Shaping a nanobody against an SMI1/KNR4 family protein

A tryptophan stands among the charged side chains of a helix in the target, an SMI1/KNR4 family protein. Every structure and outcome here is computed, and none comes from a binding experiment.

Target sequence: MYDPAALEALVAPPSREVPPVDWQQLEERLEFALPLDYKWLVERYGPGSFGDFFRVFQPACQRQGIDLEYQHERTSWALEYLVERGHSLPRMPSELLAFGRSDNGDVAYWITSSSDDPNNWKVAVGEARGPLWEEFDGGVVEWLTAVLSRSYRVAIFPKDFPRRHPAFHPYDL

Starting nanobody: DVQLVESGGGLVQPGGSLRLSCAASESTFLSRYIAWYRQGPGEQRELVAVILRDGEAFYADSVKGRFTISRDNAKNMVYLLMSNLRPEDTAVYYCNRARYHPWGQGTQVTVSS

Here is the predicted structure of the unmutated complex.
Amino acid sequence: MYDPAALEALVAPPSREVPPVDWQQLEERLEFALPLDYKWLVERYGPGSFGDFFRVFQPACQRQGIDLEYQHERTSWALEYLVERGHSLPRMPSELLAFGRSDNGDVAYWITSSSDDPNNWKVAVGEARGPLWEEFDGGVVEWLTAVLSRSYRVAIFPKDFPRRHPAFHPYDL
Amino acid sequence: DVQLVESGGGLVQPGGSLRLSCAASESTFLSRYIAWYRQGPGEQRELVAVILRDGEAFYADSVKGRFTISRDNAKNMVYLLMSNLRPEDTAVYYCNRARYHPWGQGTQVTVSS
Repeated sequence: MYDPAALEALVAPPSREVPPVDWQQLEERLEFALPLDYKWLVERYGPGSFGDFFRVFQPACQRQGIDLEYQHERTSWALEYLVERGHSLPRMPSELLAFGRSDNGDVAYWITSSSDDPNNWKVAVGEARGPLWEEFDGGVVEWLTAVLSRSYRVAIFPKDFPRRHPAFHPYDL
Repeated sequence: DVQLVESGGGLVQPGGSLRLSCAASESTFLSRYIAWYRQGPGEQRELVAVILRDGEAFYADSVKGRFTISRDNAKNMVYLLMSNLRPEDTAVYYCNRARYHPWGQGTQVTVSS
């Protein structure tokens, strides 16, 4: 369903080798099975920035700001807090698993309630400090490819993102 | 599903202290934040305190400075130390991983002179 070659043609992956991930152990702690396209994305690119703007969360990452488990915990609590304060959310916190964040603090999620099969989870993006919400009928790699190729525009993101020739800038492992 | 068990409630005089306990049956239930909630007579259930797995804590304004949440990962325990208790703290107290998980029986705290 996802097209690795399309993404790699848009943004070259790093030449360094990404350490292997113990997916089974991570999935046990998260209490979710994760999509295969995400696992490929992590293993191919590792930690870094797409287009100097968007970061995909990483397993077992020393950088807490992009660590998948750390960010899942904090995002879940932040959404629960909004519900406690009487806010109405487009999706309940139990339906969401965050997979990335923009430089502006906008969060991209899987909608885990959209399918029992993680490989069919849809994507959503929520605005950092506002009510805007967008949903995308596809997985992370498809969404990222569509965004970086400009075939899909995330209205929440700045109008000038992505630049004409986006790059992936890896962080130190 | 009963995966967190509350205990330590009781009757206490105003100004007194009480420590509530939240016991997890498995350490994986403490891999995320744990929260204490309370529900007073005729009230909706409200958030009291949250502790993240790294120990960072957050409190409702009504209990800041009086309540302390802590965790002991080796014992699979989360605690709520309540000091300077007031009659308005009277409630059934619940611990949970998130509002949408099943609730336990709770533990009654009654603050009365």

Numbering is sequential along each chain, not by an antibody scheme, and all mutations are in the binder. Initially, binder Tyr33, Val50 and Phe58 surround target Trp77. Binder Asp54 and Glu56 pair with target Arg74, while binder Arg53, Arg97 and Arg99 reach target glutamates. Each candidate is compared with the working design, the best so far.

1. Q: What do Arg53Lys, Phe58Lys, Arg97Lys and Tyr100Lys do together? A: The modelled interface deteriorates sharply, so the starting design stays. No reliable pose emerges. Lysine keeps the charge of the salt-bridging arginines, but may poorly replace the rings lying against target Trp77, Pro93 and Ser94.

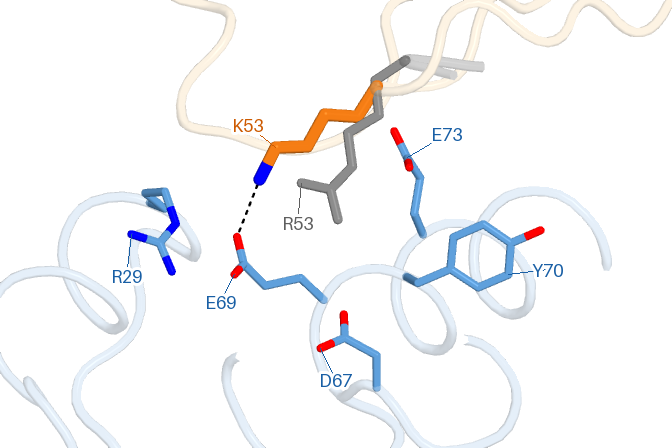
Arg53Lys near target Arg29, Glu69 and Glu73, with the old side chain gray, the new one orange and target residues blue. Only one of the repeated predictions is pictured each time, with dashes for its possible hydrogen bonds; the text goes by what most predictions agree on, which may be fewer bonds.

2. Q: How do Leu52Tyr in CDR2 and Tyr100Asp in CDR3 fare? A: The pair is computed to be favorable and is kept. Tyr52 retains leucine's contacts with target Glu73 and Arg74 and also reaches Trp77. Asp100 trades packing on target Pro93 and Ser94 for contact with Met92 and a hydrogen bond to Ser94, despite the like charge of nearby Glu80. Either mutation could supply the gain.

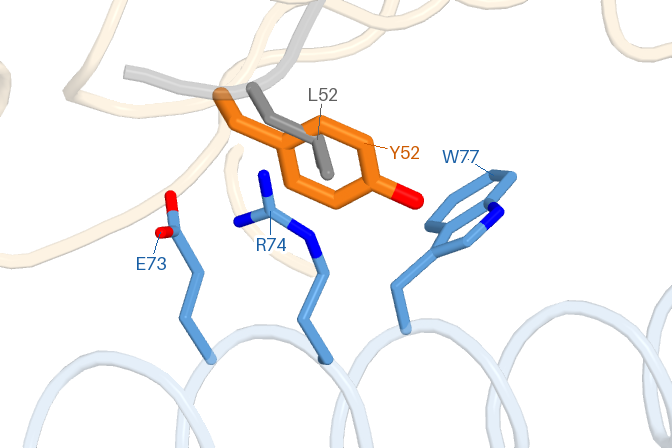
Leu52Tyr with target Glu73, Arg74 and Trp77.

3. Q: What follows from Ser31Phe, Arg32His, Phe58Asn and Ala98Gly? A: The modelled interface improves, and all four carry forward. In CDR1, position 31 exchanges a hydrogen bond to target Glu31 for packing against target Arg29. Position 58 lets go of target Tyr81, while positions 32 and 98 still only graze the surface. No single mutation can be credited.

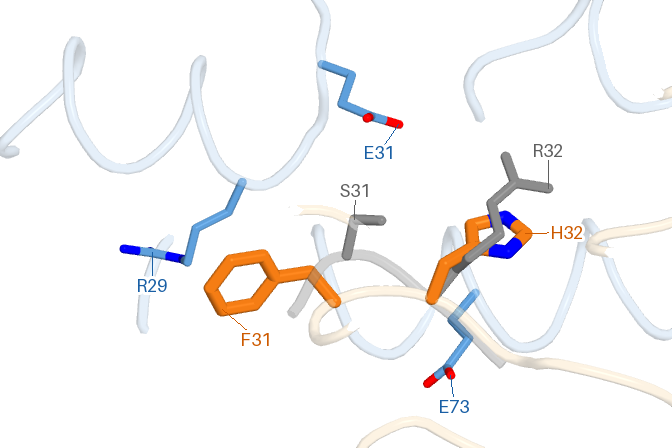
Ser31Phe and Arg32His with target Arg29, Glu31 and Glu73.

4. Q: What about Ala35Gly, Tyr52Val, Glu56Asp and Gly98Leu? A: This candidate is computed to be strongly unfavorable and is dropped. It cannot be placed with confidence. Shorter side chains may lose their hold on target Trp77 and Arg74, and leucine may crowd position 98.

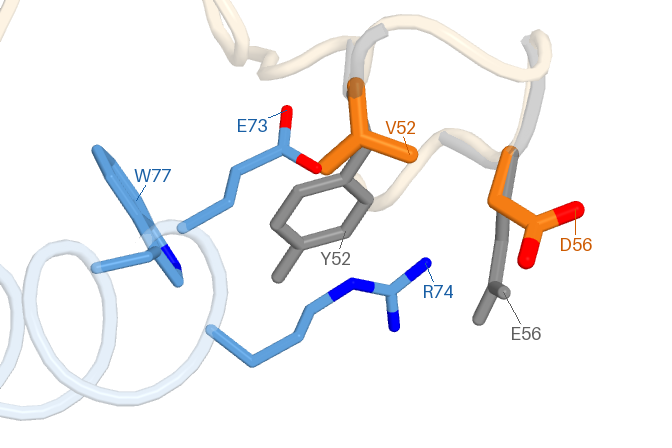
Tyr52Val and Glu56Asp, laid onto the earlier pose, with target Glu73, Arg74 and Trp77.

5. Q: How does the design respond to Tyr52Ile, Asp54Glu, Arg99Met and His101Lys? A: Its modelled interface deteriorates greatly, and none is kept. The pose is uncertain, but isoleucine removes the ring beside target Trp77, and methionine cannot make arginine's salt bridge to target Glu84.

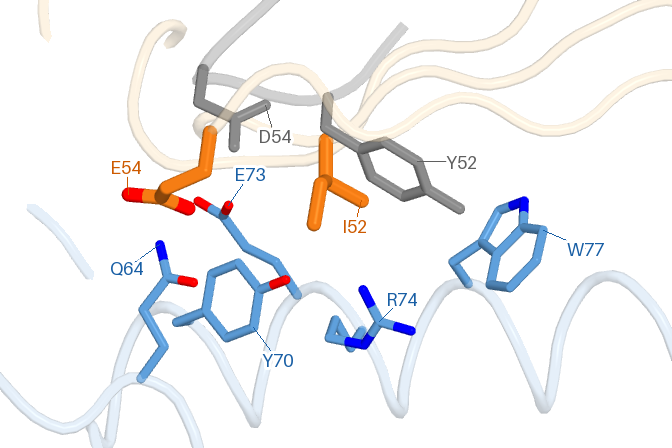
Tyr52Ile and Asp54Glu with target Glu73, Arg74 and Trp77.

6. Q: What happens with Tyr52Ser and Arg53His in CDR2? A: The pair is computed to be highly unfavorable and is discarded. No dependable pose results. Lost packing on target Glu73, Arg74 and Trp77 is a plausible cause, though replacing the arginine that pairs with target Glu69 is not tested separately here.

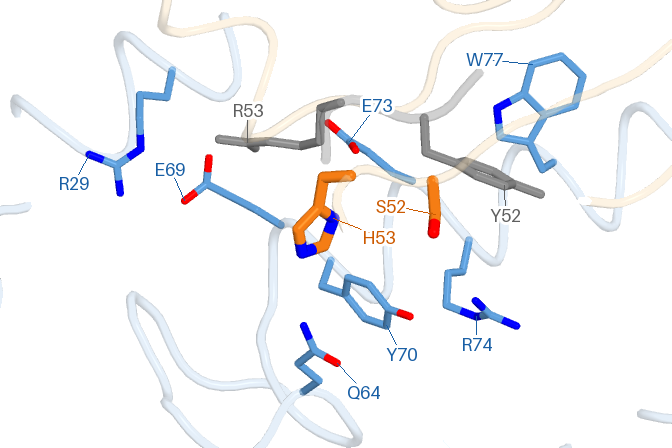
Arg53His and Tyr52Ser with target Glu69, Glu73, Arg74 and Trp77.

7. Q: What does Phe31Lys do alone? A: The modelled interface deteriorates, so Phe31 stays. Lysine still lies against target Arg29 and adds packing and a hydrogen bond to the backbone of target Glu28. Placing a positive charge beside that arginine may cost more than the new contacts return.

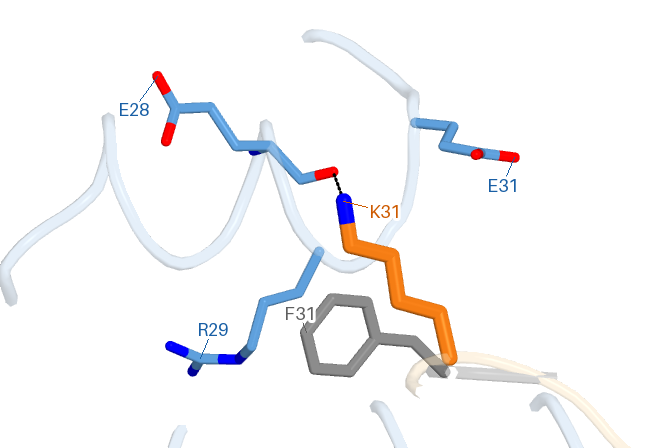
Phe31Lys with target Glu28, Arg29 and Glu31.

8. Q: What does Arg53Ser do alone? A: It is computed to be favorable and joins the working design. Arginine forms a salt bridge with target Glu69 but sits close to target Arg29. Serine gives up that bridge, keeps the backbone hydrogen bond to target Glu73 and adds one from its hydroxyl. Relief of charge repulsion probably contributes.

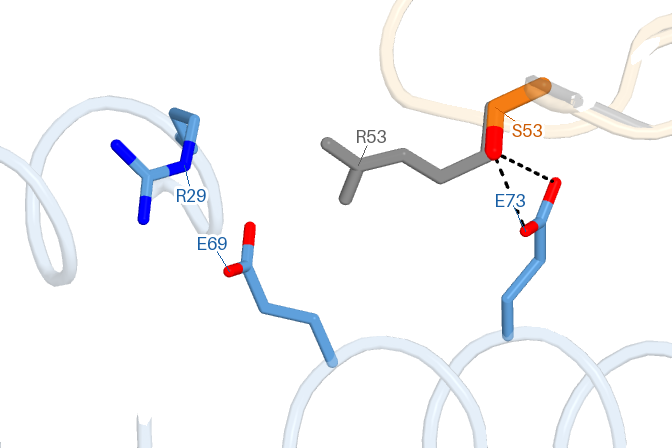
Arg53Ser with target Arg29, Glu69 and Glu73.

9. Q: How do Val50Tyr and Gly98Lys fare? A: The modelled interface deteriorates markedly, and neither is adopted. Tyr50 keeps valine's contact with target Trp77 and adds a hydrogen bond, while Lys98 only brushes target Glu80 and Ser94. Binder Asp100, however, loses its packing on target Met92 and Ser94, suggesting that CDR3 is disturbed.

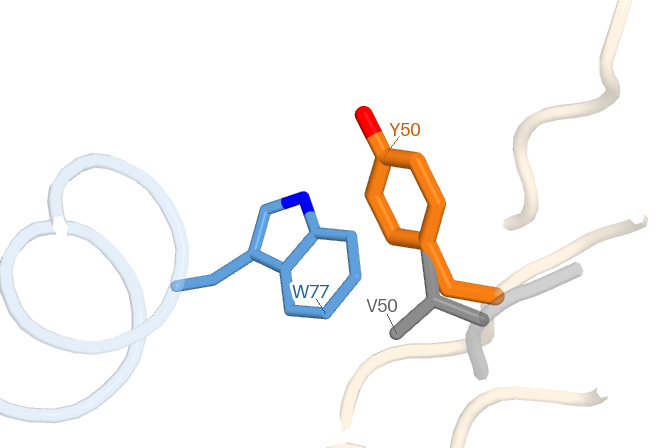
Val50Tyr with target Trp77.

10. Q: What comes of Thr28Lys, Phe31Tyr, Tyr33Leu and Arg99Glu? A: They are computed to be very unfavorable and are set aside. Without a trustworthy pose, causes are inferred. Leucine removes the ring spanning target Glu73, Ser76 and Trp77, and glutamate reverses the charge facing target Glu84.

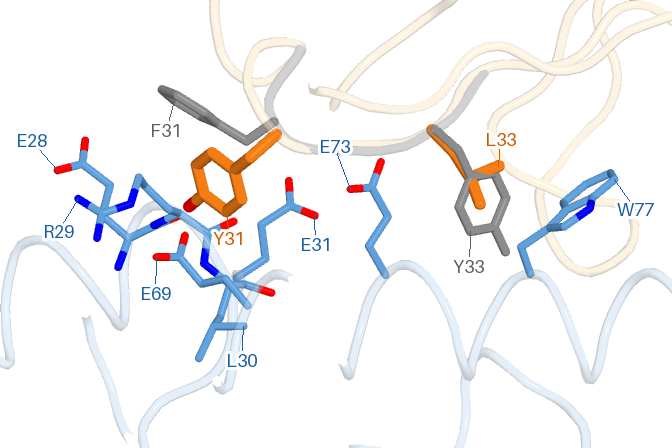
Tyr33Leu and Phe31Tyr, laid onto the earlier pose, with target Arg29, Glu73 and Trp77.

11. Q: What about Phe31Gly, Tyr33His, Tyr52Leu and Ser53Thr? A: The modelled interface deteriorates severely, and the working design stands. The candidate finds no convincing placement, perhaps because positions 33, 52 and 53, all touching target Glu73, change at once.

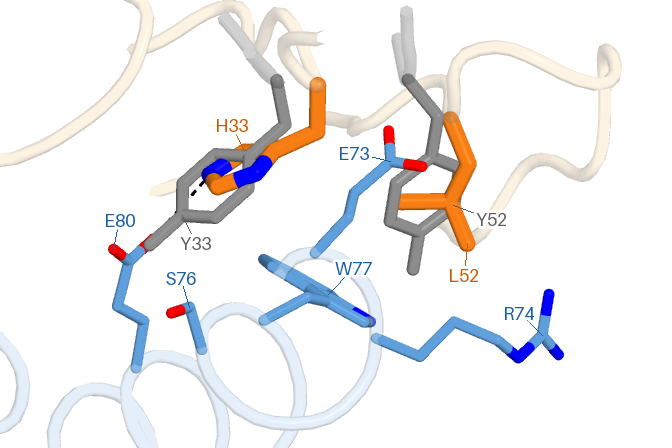
Tyr33His and Tyr52Leu with target Glu73, Arg74, Ser76 and Trp77.

12. Q: What if Phe31Gly comes with Tyr52Phe? A: The computed result is about the same, so neither is taken up. Phe52 reproduces tyrosine's packing on target Glu73, Arg74 and Trp77, suggesting that the ring matters more than the hydroxyl. Gly31 gives up packing on target Arg29 at little apparent cost.

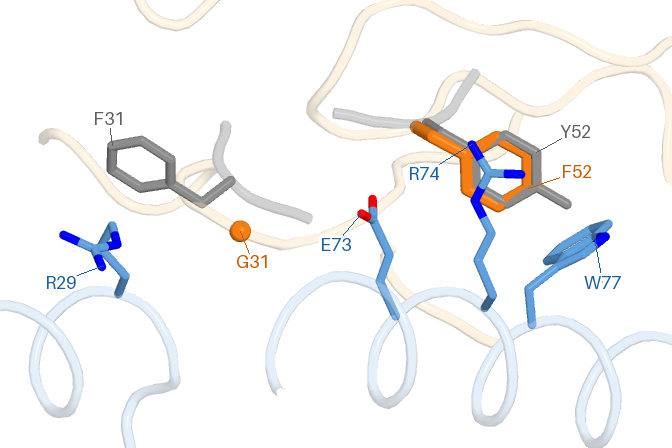
Tyr52Phe and Phe31Gly with target Arg29, Glu73, Arg74 and Trp77.

13. Q: What does Gly98Val do in CDR3? A: It is computed to be strongly unfavorable, and glycine remains. Both residues merely skim target Glu80, but binder Asp100 loses contact with target Met92 and its hydrogen bond to the backbone of Ser94. Binder Leu47 also stops packing against target Glu84. Added bulk may reshape the loop.

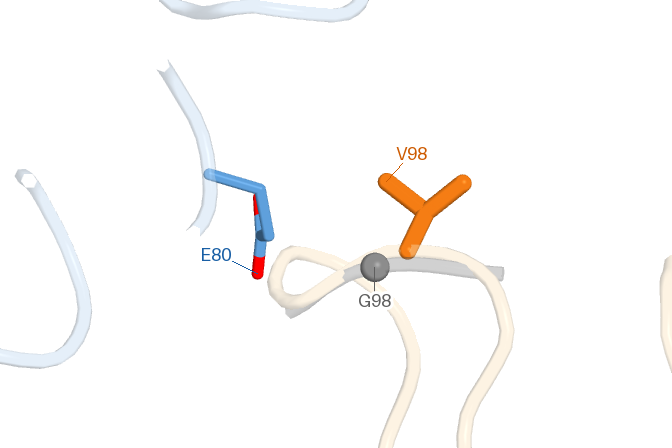
Gly98Val with target Glu80.

14. Q: How do Tyr52Phe and His101Phe fare? A: The modelled interface is essentially level with the working design, which stays. Phe52 again preserves the ring's contacts. Phe101 rests more fully against target Ser94 than histidine does, while binder Ala35 loses touch with target Trp77.

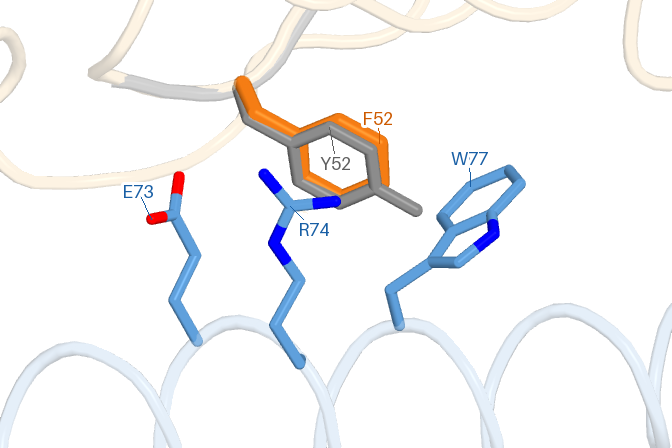
Tyr52Phe with target Glu73, Arg74 and Trp77.

15. Q: What follows from Phe31Leu, Tyr33Ser, Tyr52Leu and Asp54Ser? A: The modelled interface deteriorates steeply, and the set is dropped. Ser33 hydrogen-bonds to target Trp77 but abandons Glu73 and Ser76. Leu52 makes only glancing contact, Leu31 leaves target Arg29, and Ser54 loses the salt bridge to target Arg74. These losses probably add up.

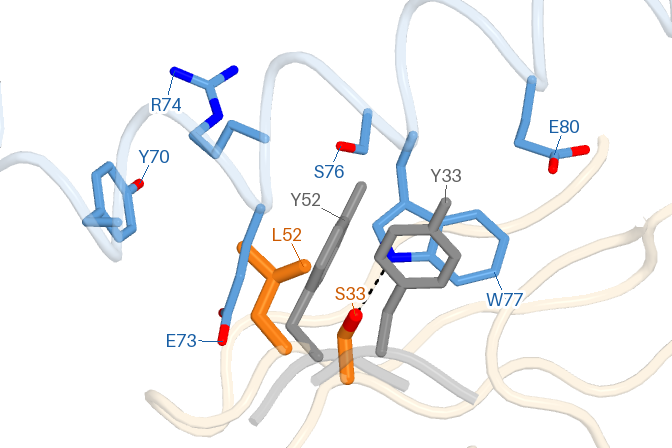
Tyr33Ser and Tyr52Leu with target Glu73, Arg74, Ser76 and Trp77.

16. Q: What does Ala35Trp do in CDR1? A: The mutation is computed to be highly unfavorable, so alanine stays. The large ring reaches beyond target Trp77 to Ser76 and Glu80, but the pose shifts. Binder Tyr33 loses target Trp77 and its backbone hydrogen bond to Glu73, and binder Arg99 loses its backbone bond to target Glu80. The space seems too tight for tryptophan.

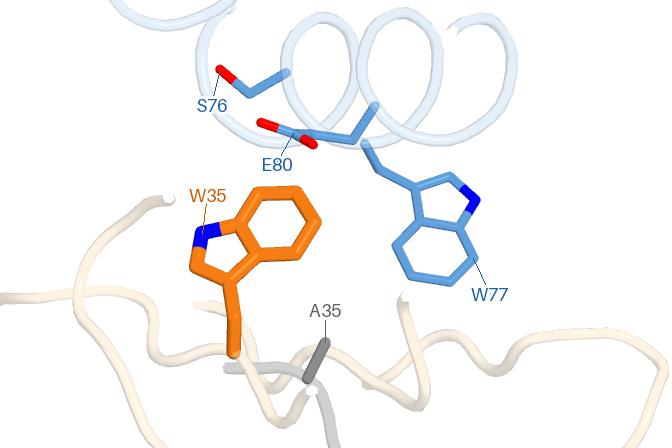
Ala35Trp with target Ser76, Trp77 and Glu80.

The best design overall is candidate 8, carrying Ser31Phe, Arg32His, Leu52Tyr, Arg53Ser, Phe58Asn, Ala98Gly and Tyr100Asp. Its interface is confidently modelled and is computed to be far more favorable than the starting one.

Final sequence: DVQLVESGGGLVQPGGSLRLSCAASESTFLFHYIAWYRQGPGEQRELVAVIYSDGEANYADSVKGRFTISRDNAKNMVYLLMSNLRPEDTAVYYCNRGRDHPWGQGTQVTVSS

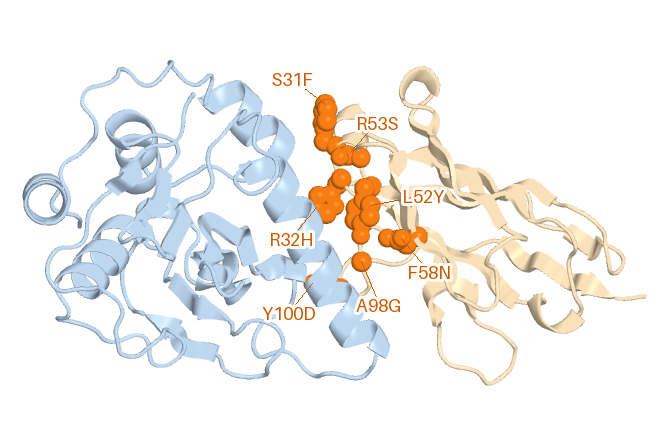
The final complex, with the target pale blue, the binder pale orange and side chains that differ from the start as orange spheres.

The predictions favor a binder that encloses target Trp77 with Tyr33, a small Ala35, framework Leu47, Val50 and an aromatic ring, tyrosine or phenylalanine, at position 52. Around this core, binder Ser53 hydrogen-bonds to target Glu73, binder Asp54 and Glu56 pair with target Arg74, and binder Arg97 and Arg99 pair with target Glu31 and Glu84, respectively. These charged positions are changed only in groups, so their individual worth is uncertain. A very small residue at position 98 appears to let Asp100 settle against target Met92 and Ser94.

The predictions disfavor positive charge at binder positions 31 and 53, near target Arg29, along with bulk at positions 35 and 98 and combinations that replace Tyr33 or remove the ring at 52. A new contact is not expected to help if it displaces those already holding the pose.